# Side-chain preferences of an antibody Fv against a Caenorhabditis Ig-like domain

The target, an Ig-like domain-containing protein from Caenorhabditis: MDFTDHTVGSPVINRSSYFKQDFRLGYKLKLFCEASGSPRPAIVWYHRGVQVDPDHNRTIRNTMHGTTIASYLDIDPSSIGDKGEYECVATNGKGSRVKKFLTDYQY

The starting antibody Fv: VH: QVQLVQSEAEVKKPGSSVKVSCKASGGTYRLFIYSWVRQAPGQGLEWMGGILYVFLVANYAQKFQGRVTITADKSTSTAYMELSSLRSEDTAVYYCARMALSKWSDYDDAGDYWGQGTLVTVSS VL: DIQMTQSPSSLSASVGDRVTITCRASQSVDYDLNWYQQKPGKAPKLLIYAADFLDSGVPSRFSGSGSGTDFTLTISSLQPEDFATYYCQQDYDSVYTFGQGTKVEIK

The site spanned a strand surface that included Phe19, Val44, Tyr46, Glu85 to Thr91 and Gly95 to Leu102, bordered by loops bearing His6, Arg48 and Gly49. Target residues carry no prefix, whereas H: and L: mark the antibody's heavy and light chains, each numbered sequentially. Each mutant was built on and compared with the best design so far, the template, and replaced it only by outperforming it. All structures and outcomes were computed, and none was confirmed by experiment.

## The CDR3 loops and their neighbors

The first mutant was H:Trp104→Leu + L:Ser94→Arg. The tryptophan had packed against Glu85 and Leu102, and the serine had hydrogen-bonded to His6 and rested on Arg97. The pair was predicted to hurt binding severely. No reliable pose emerged, although an arginine beside Arg97 could plausibly have been repelled.

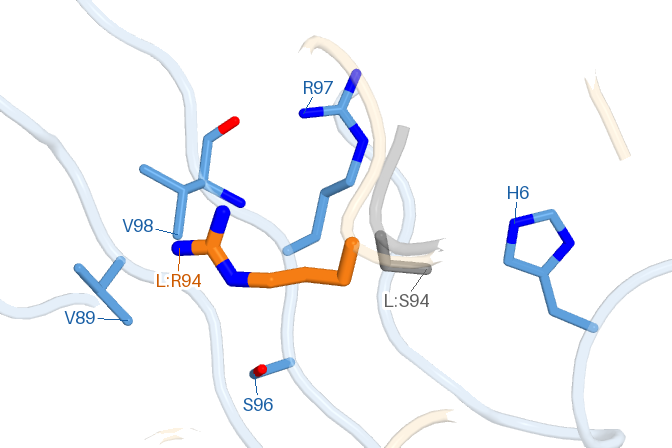
L:Ser94→Arg laid onto the template's pose near His6 and Arg97, with the old side chain gray, the new one orange and target residues blue. Dashes in these pictures mark polar contacts in a single prediction; the description keeps to bonds found in a majority of the models.

H:Val57→Thr + L:Asp30→Leu replaced a valine lying on Gly95 and an aspartate paired with Lys99. Predicted affinity was compromised. The threonine hydrogen-bonded to Ser96, but H:Asn59 lost its bonds to that residue, and the leucine could not form the salt bridge. One new polar contact apparently failed to repay those losses.

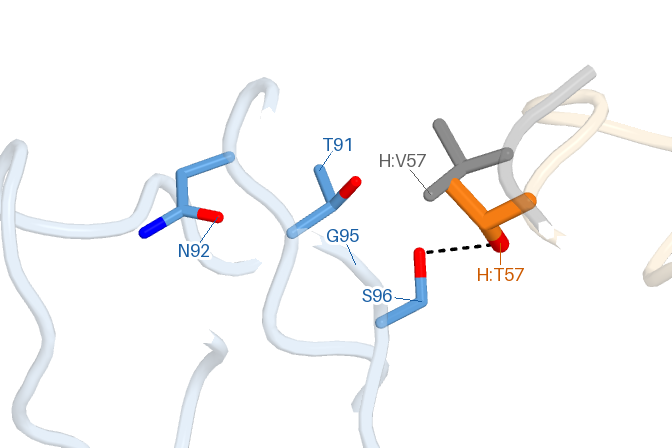
H:Val57→Thr beside Thr91, Gly95 and Ser96.

In H:Ser102→Ile + H:Ser105→Lys + L:Tyr31→Thr + L:Tyr92→Arg, the serines had respectively bonded to Glu85 and grazed Arg48. L:Tyr31 had covered Phe19 and Lys20, and the L:Tyr92 backbone had bonded to Arg97. With these swaps in place, modelled binding was far weaker. The complex could not be placed confidently, but lost polar and aromatic contacts and added positive charge were all possible causes.

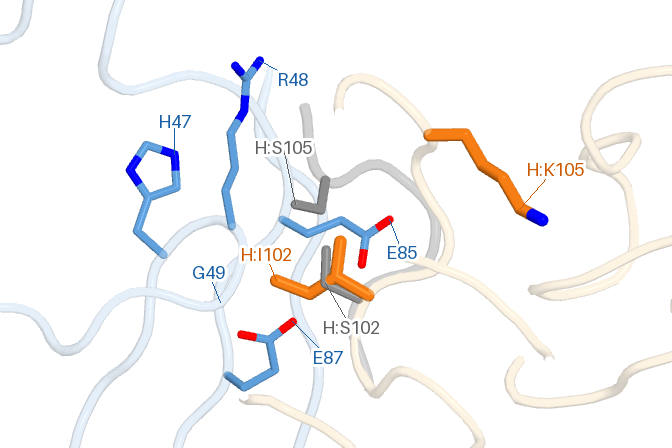
H:Ser102→Ile and H:Ser105→Lys laid onto the template's pose near Arg48, Glu85 and Glu87.

## The heavy chain around Val89 and Gly49

H:Leu52→Thr + H:Val57→Tyr altered a light contact with Val89 and Ser96 and the packing on Gly95. The pair was expected to damage binding greatly. No dependable pose was found, though a tyrosine may have been too large to sit so close to the target backbone.

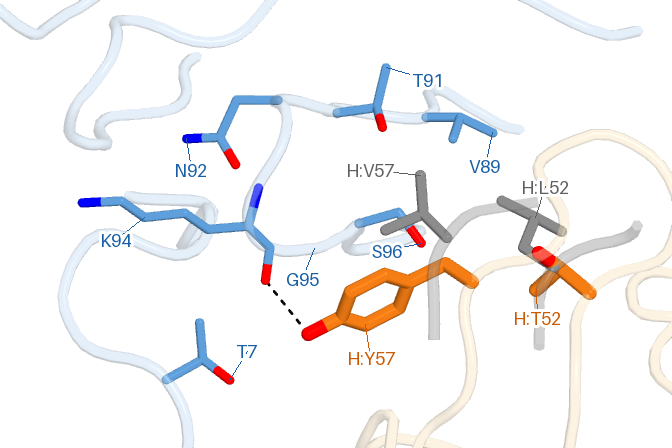
H:Leu52→Thr and H:Val57→Tyr near Val89, Gly95 and Ser96.

H:Tyr29→Arg + H:Leu52→Val removed a ring lying on Gly49 and shortened the same leucine. Computed affinity was essentially unaltered, and the template was retained. Both new residues only skimmed the target. H:Arg30 and H:Leu31 gained backbone contacts at Arg48 and Gly49, perhaps offsetting losses at His6 and Thr7.

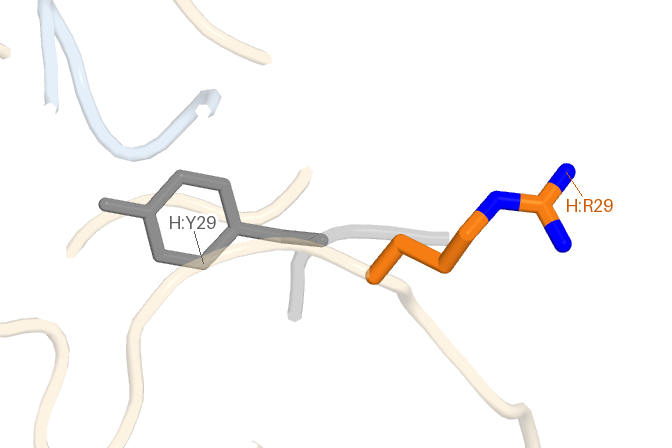
H:Tyr29→Arg, with the old binder laid onto the new pose and no target residue near enough to draw.

H:Leu31→Trp + H:Phe55→Tyr changed a leucine set against Tyr46 and Gly49 and a phenylalanine covering Val44, Val89 and Thr91. Predicted binding fell far below the template's. Without a trustworthy pose the cause remained uncertain, but the indole may have crowded its site, or the hydroxyl may have been buried on a largely nonpolar patch.

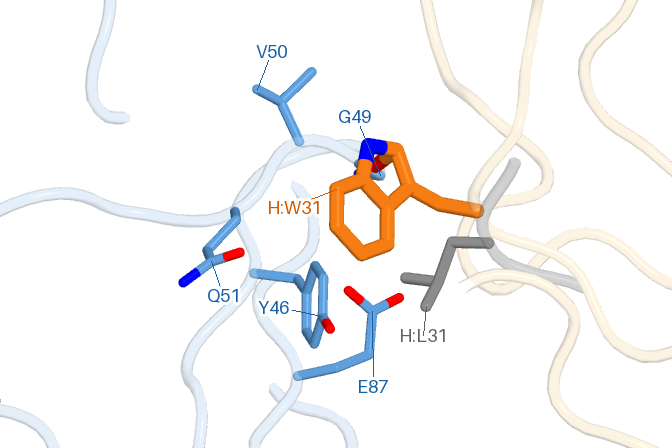
H:Leu31→Trp near Tyr46, Gly49 and Glu87.

## CDR-H3 and the light-chain loops

H:Trp104→Gly + H:Tyr107→Asn removed the indole on Glu85 and Leu102 and a ring that brushed Val50. The change was predicted to hurt binding. Glycine kept the backbone hydrogen bond to Glu85 but lost the packing, and the asparagine made no lasting contact. The backbone bond alone seemed insufficient at H:104.

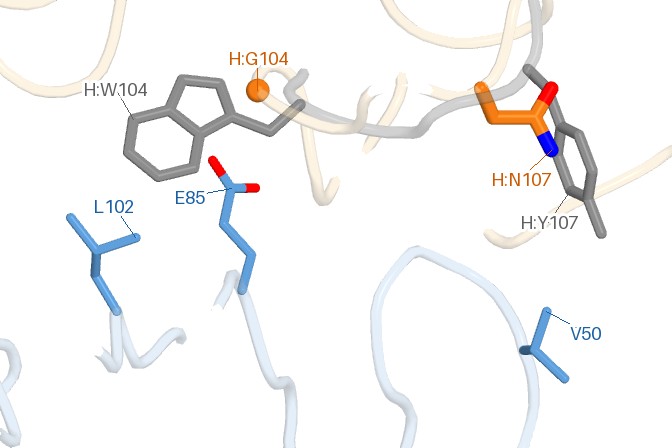
H:Trp104→Gly and H:Tyr107→Asn with Val50, Glu85 and Leu102.

H:Trp104→Met + L:Val95→Phe replaced that tryptophan and a valine resting on His6. Modelled affinity improved, and this mutant became the template. Methionine preserved both the backbone bond and the packing, while the phenylalanine reached Arg97 as well as His6. Nearby, L:Ser94 gained a bond to the Val98 backbone as L:Tyr92 and L:Asp93 lost contacts. A flexible nonpolar chain and a broader ring may both have fitted well, but their contributions could not be separated.

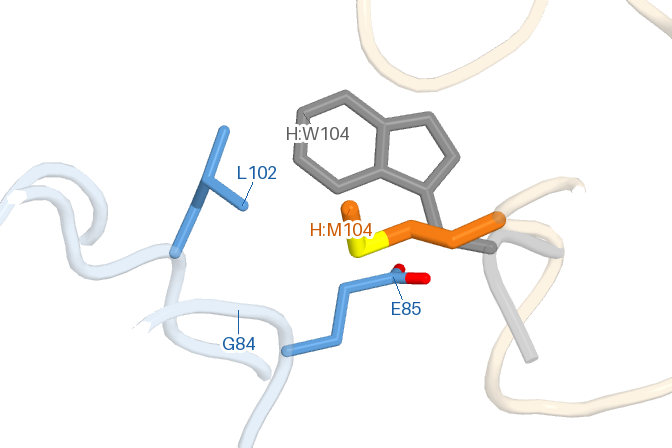
H:Trp104→Met beside Gly84, Glu85 and Leu102.

In L:Asp52→Ser + L:Ser94→Gly, the aspartate had scarcely reached Lys20, whereas the serine had lain on Arg97 and bonded to Val98. With both swaps in place, predicted binding was stronger, and they were carried forward. Neither new residue made much contact, but L:Asp93 now formed a salt bridge with Arg97 and a backbone-to-backbone bond with Val98. Glycine may have let the loop settle against this strand.

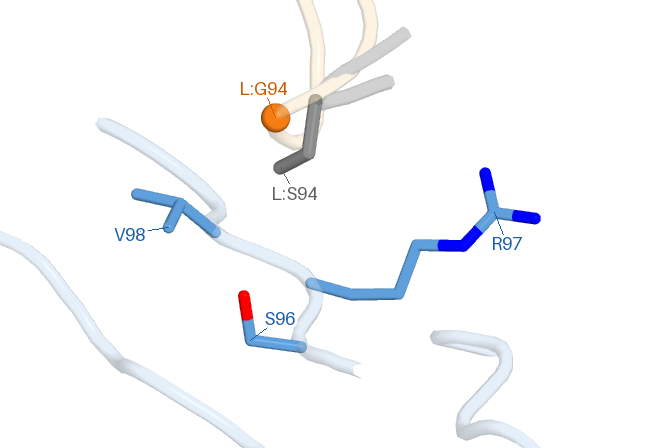
L:Ser94→Gly alongside Ser96, Arg97 and Val98.

H:Tyr34→Met + H:Tyr107→Asp + L:Asp32→Ser + L:Asp55→Glu involved only marginal contacts, from H:Tyr107 to Val50 and from L:Asp32 to Phe19 and Lys100. The set was computed to help binding, and all four swaps entered the template. Only the serine touched the target, faintly, at Lys100. H:Ser102 exchanged its bond to Glu85 for one to the Gly49 backbone, L:Asp30 settled on Phe19, and H:Tyr29 loosened from Gly49. These shifts did not clearly explain the gain.

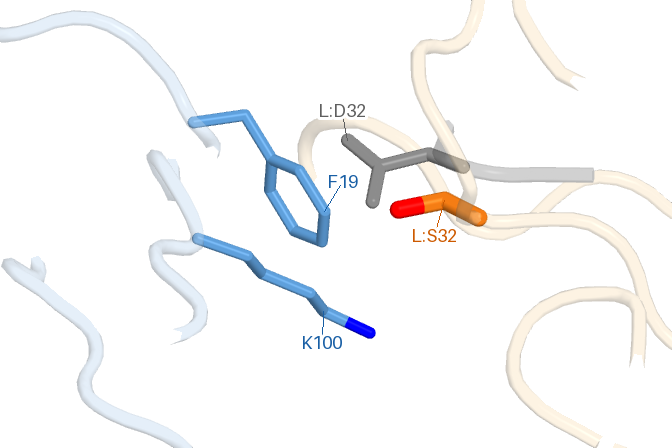
L:Asp32→Ser near Phe19 and Lys100.

## The surfaces around Ser96, Lys99 and Glu87

The next mutant was H:Asn59→Asp + H:Lys103→Arg + L:Asp30→Val + L:Tyr92→Arg. The asparagine had bonded to Ser96 and the lysine's backbone to Glu85, while the aspartate had paired with Lys99 and the tyrosine had grazed Val98 and Lys99. Predicted affinity was severely compromised. H:Asp59 gained a salt bridge to Arg97, but L:Asp93 lost its own, and the bridge to Lys99 disappeared. The new arginines lay near Lys100 and Lys99, suggesting repulsion from this basic strand.

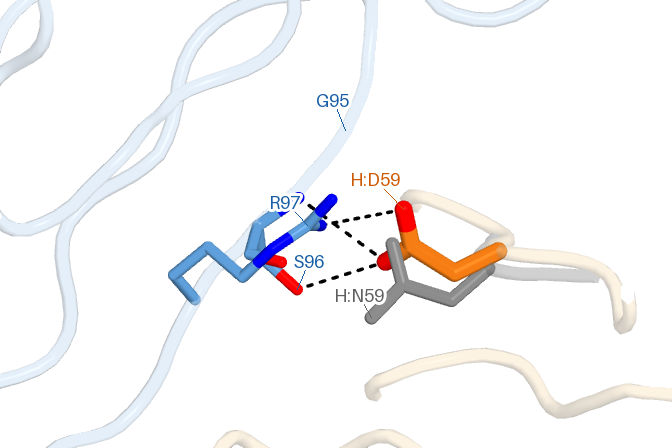
H:Asn59→Asp beside Gly95, Ser96 and Arg97.

H:Asn59→Arg + L:Gln27→Arg + L:Asp30→Val + L:Tyr31→Val again altered the partners of Ser96 and Lys99, along with a glutamine skirting Asp2 and the ring on Phe19. Modelled binding was far weaker than the template's. No credible pose resulted, so added positive charge and lost packing remained only candidate explanations.

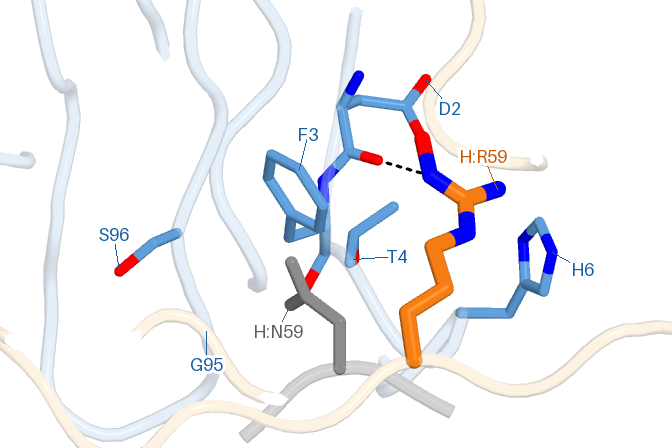
H:Asn59→Arg near Asp2, His6 and Ser96.

H:Tyr29→Arg + H:Ser102→Arg replaced a tyrosine now barely reaching Gly49 and a serine bonded to the Gly49 backbone and Glu87. The pair was predicted to hurt binding badly. H:Arg29 made only glancing contacts, and H:Arg102 lay on Glu85 without a salt bridge, while H:Ser105 and H:Asp106 lost their hold on Arg48. Because H:Arg29 had been tolerated in an earlier background, the swap at H:102 was the likelier cause.

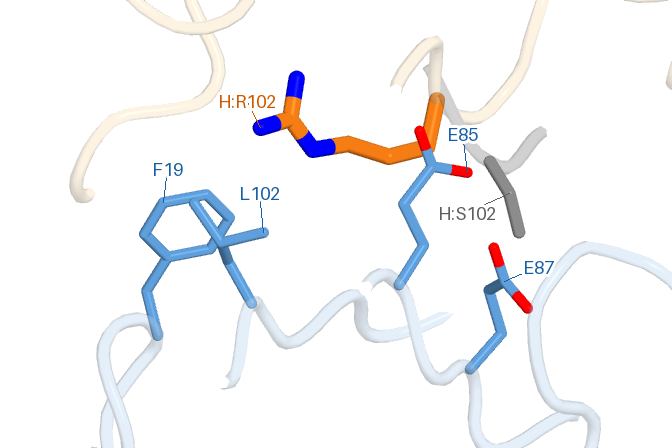
H:Ser102→Arg near Glu85 and Glu87, with the old binder laid onto the new pose.

H:Ser102→Lys + L:Asp30→Gln changed the same serine and the aspartate contacting Phe19 and Lys99. Computed affinity declined. The glutamine packed against Tyr18 and Phe19 and bonded to the latter's backbone, but gave up the salt bridge. The lysine lay against Arg48, which again lost its bonds to H:Ser105 and H:Asp106. A long cation at H:102 appeared to disrupt this network despite the glutamates nearby.

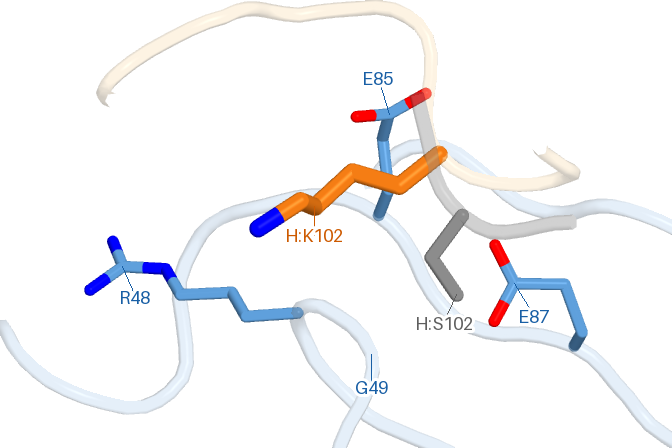
H:Ser102→Lys among Arg48, Gly49, Glu85 and Glu87.

H:Leu52→Phe + H:Leu101→Tyr enlarged one leucine that grazed Val89 and Ser96 and another that packed on Val98. With both rings in place, predicted binding was weaker. Both reached Val98, the phenylalanine also covering Ser96 and the tyrosine Glu87 and Lys100. However, H:Ser102 lost its bonds to Gly49 and Glu87, and H:Asn59 lost one to Ser96. The added bulk seemingly displaced useful polar contacts.

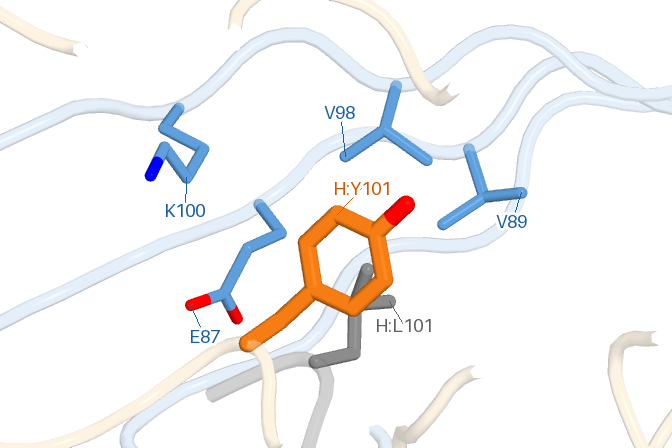
H:Leu101→Tyr against Glu87, Val89, Val98 and Lys100.

## What the target asked of a binder

The best design carried H:Tyr34→Met + H:Trp104→Met + H:Tyr107→Asp + L:Asp32→Ser + L:Asp52→Ser + L:Asp55→Glu + L:Ser94→Gly + L:Val95→Phe. It had a confidently modelled interface and was predicted to bind far better than the starting Fv.

Its sequence: VH: QVQLVQSEAEVKKPGSSVKVSCKASGGTYRLFIMSWVRQAPGQGLEWMGGILYVFLVANYAQKFQGRVTITADKSTSTAYMELSSLRSEDTAVYYCARMALSKMSDDDDAGDYWGQGTLVTVSS VL: DIQMTQSPSSLSASVGDRVTITCRASQSVDYSLNWYQQKPGKAPKLLIYAASFLESGVPSRFSGSGSGTDFTLTISSLQPEDFATYYCQQDYDGFYTFGQGTKVEIK

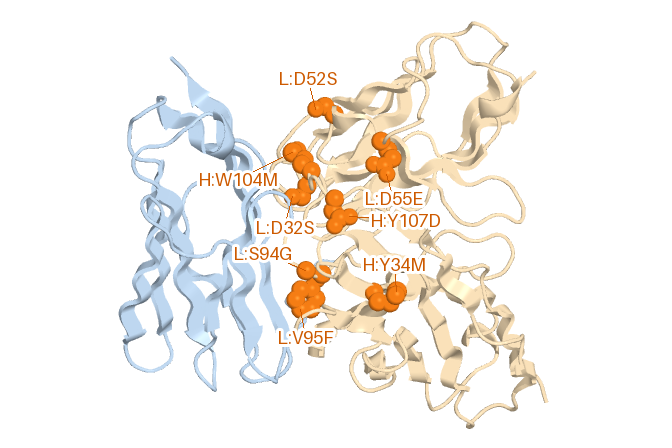
The final complex, with the target pale blue, the binder pale orange and side chains that differ from the start as orange spheres.

Since swaps were always combined, these preferences remained inferences. The predictions favored acidic partners for the target's basic residues: L:Asp93 for Arg97, L:Asp30 for Lys99, L:Asp91 for Lys100 and H:Asp106 for Arg48. They also favored compact hydrogen-bonding side chains, with H:Asn59 at Ser96 and H:Ser102 between Gly49 and Glu87, and a glycine at L:94 beside the Val98 strand.

The preferred packing came from H:Phe55 on Val44, Val89 and Thr91, H:Leu31 on Tyr46, H:Val57 on Gly95, H:Leu101 on Val98 and H:Met104 on Glu85 and Leu102. In the light chain, L:Tyr31 covered Phe19 and L:Phe95 covered His6 and Arg97. The predictions argued against new positive charge near Arg97 to Lys100, removal of the acid at L:30, larger residues at H:102, and aromatic bulk that gained packing at the expense of established hydrogen bonds.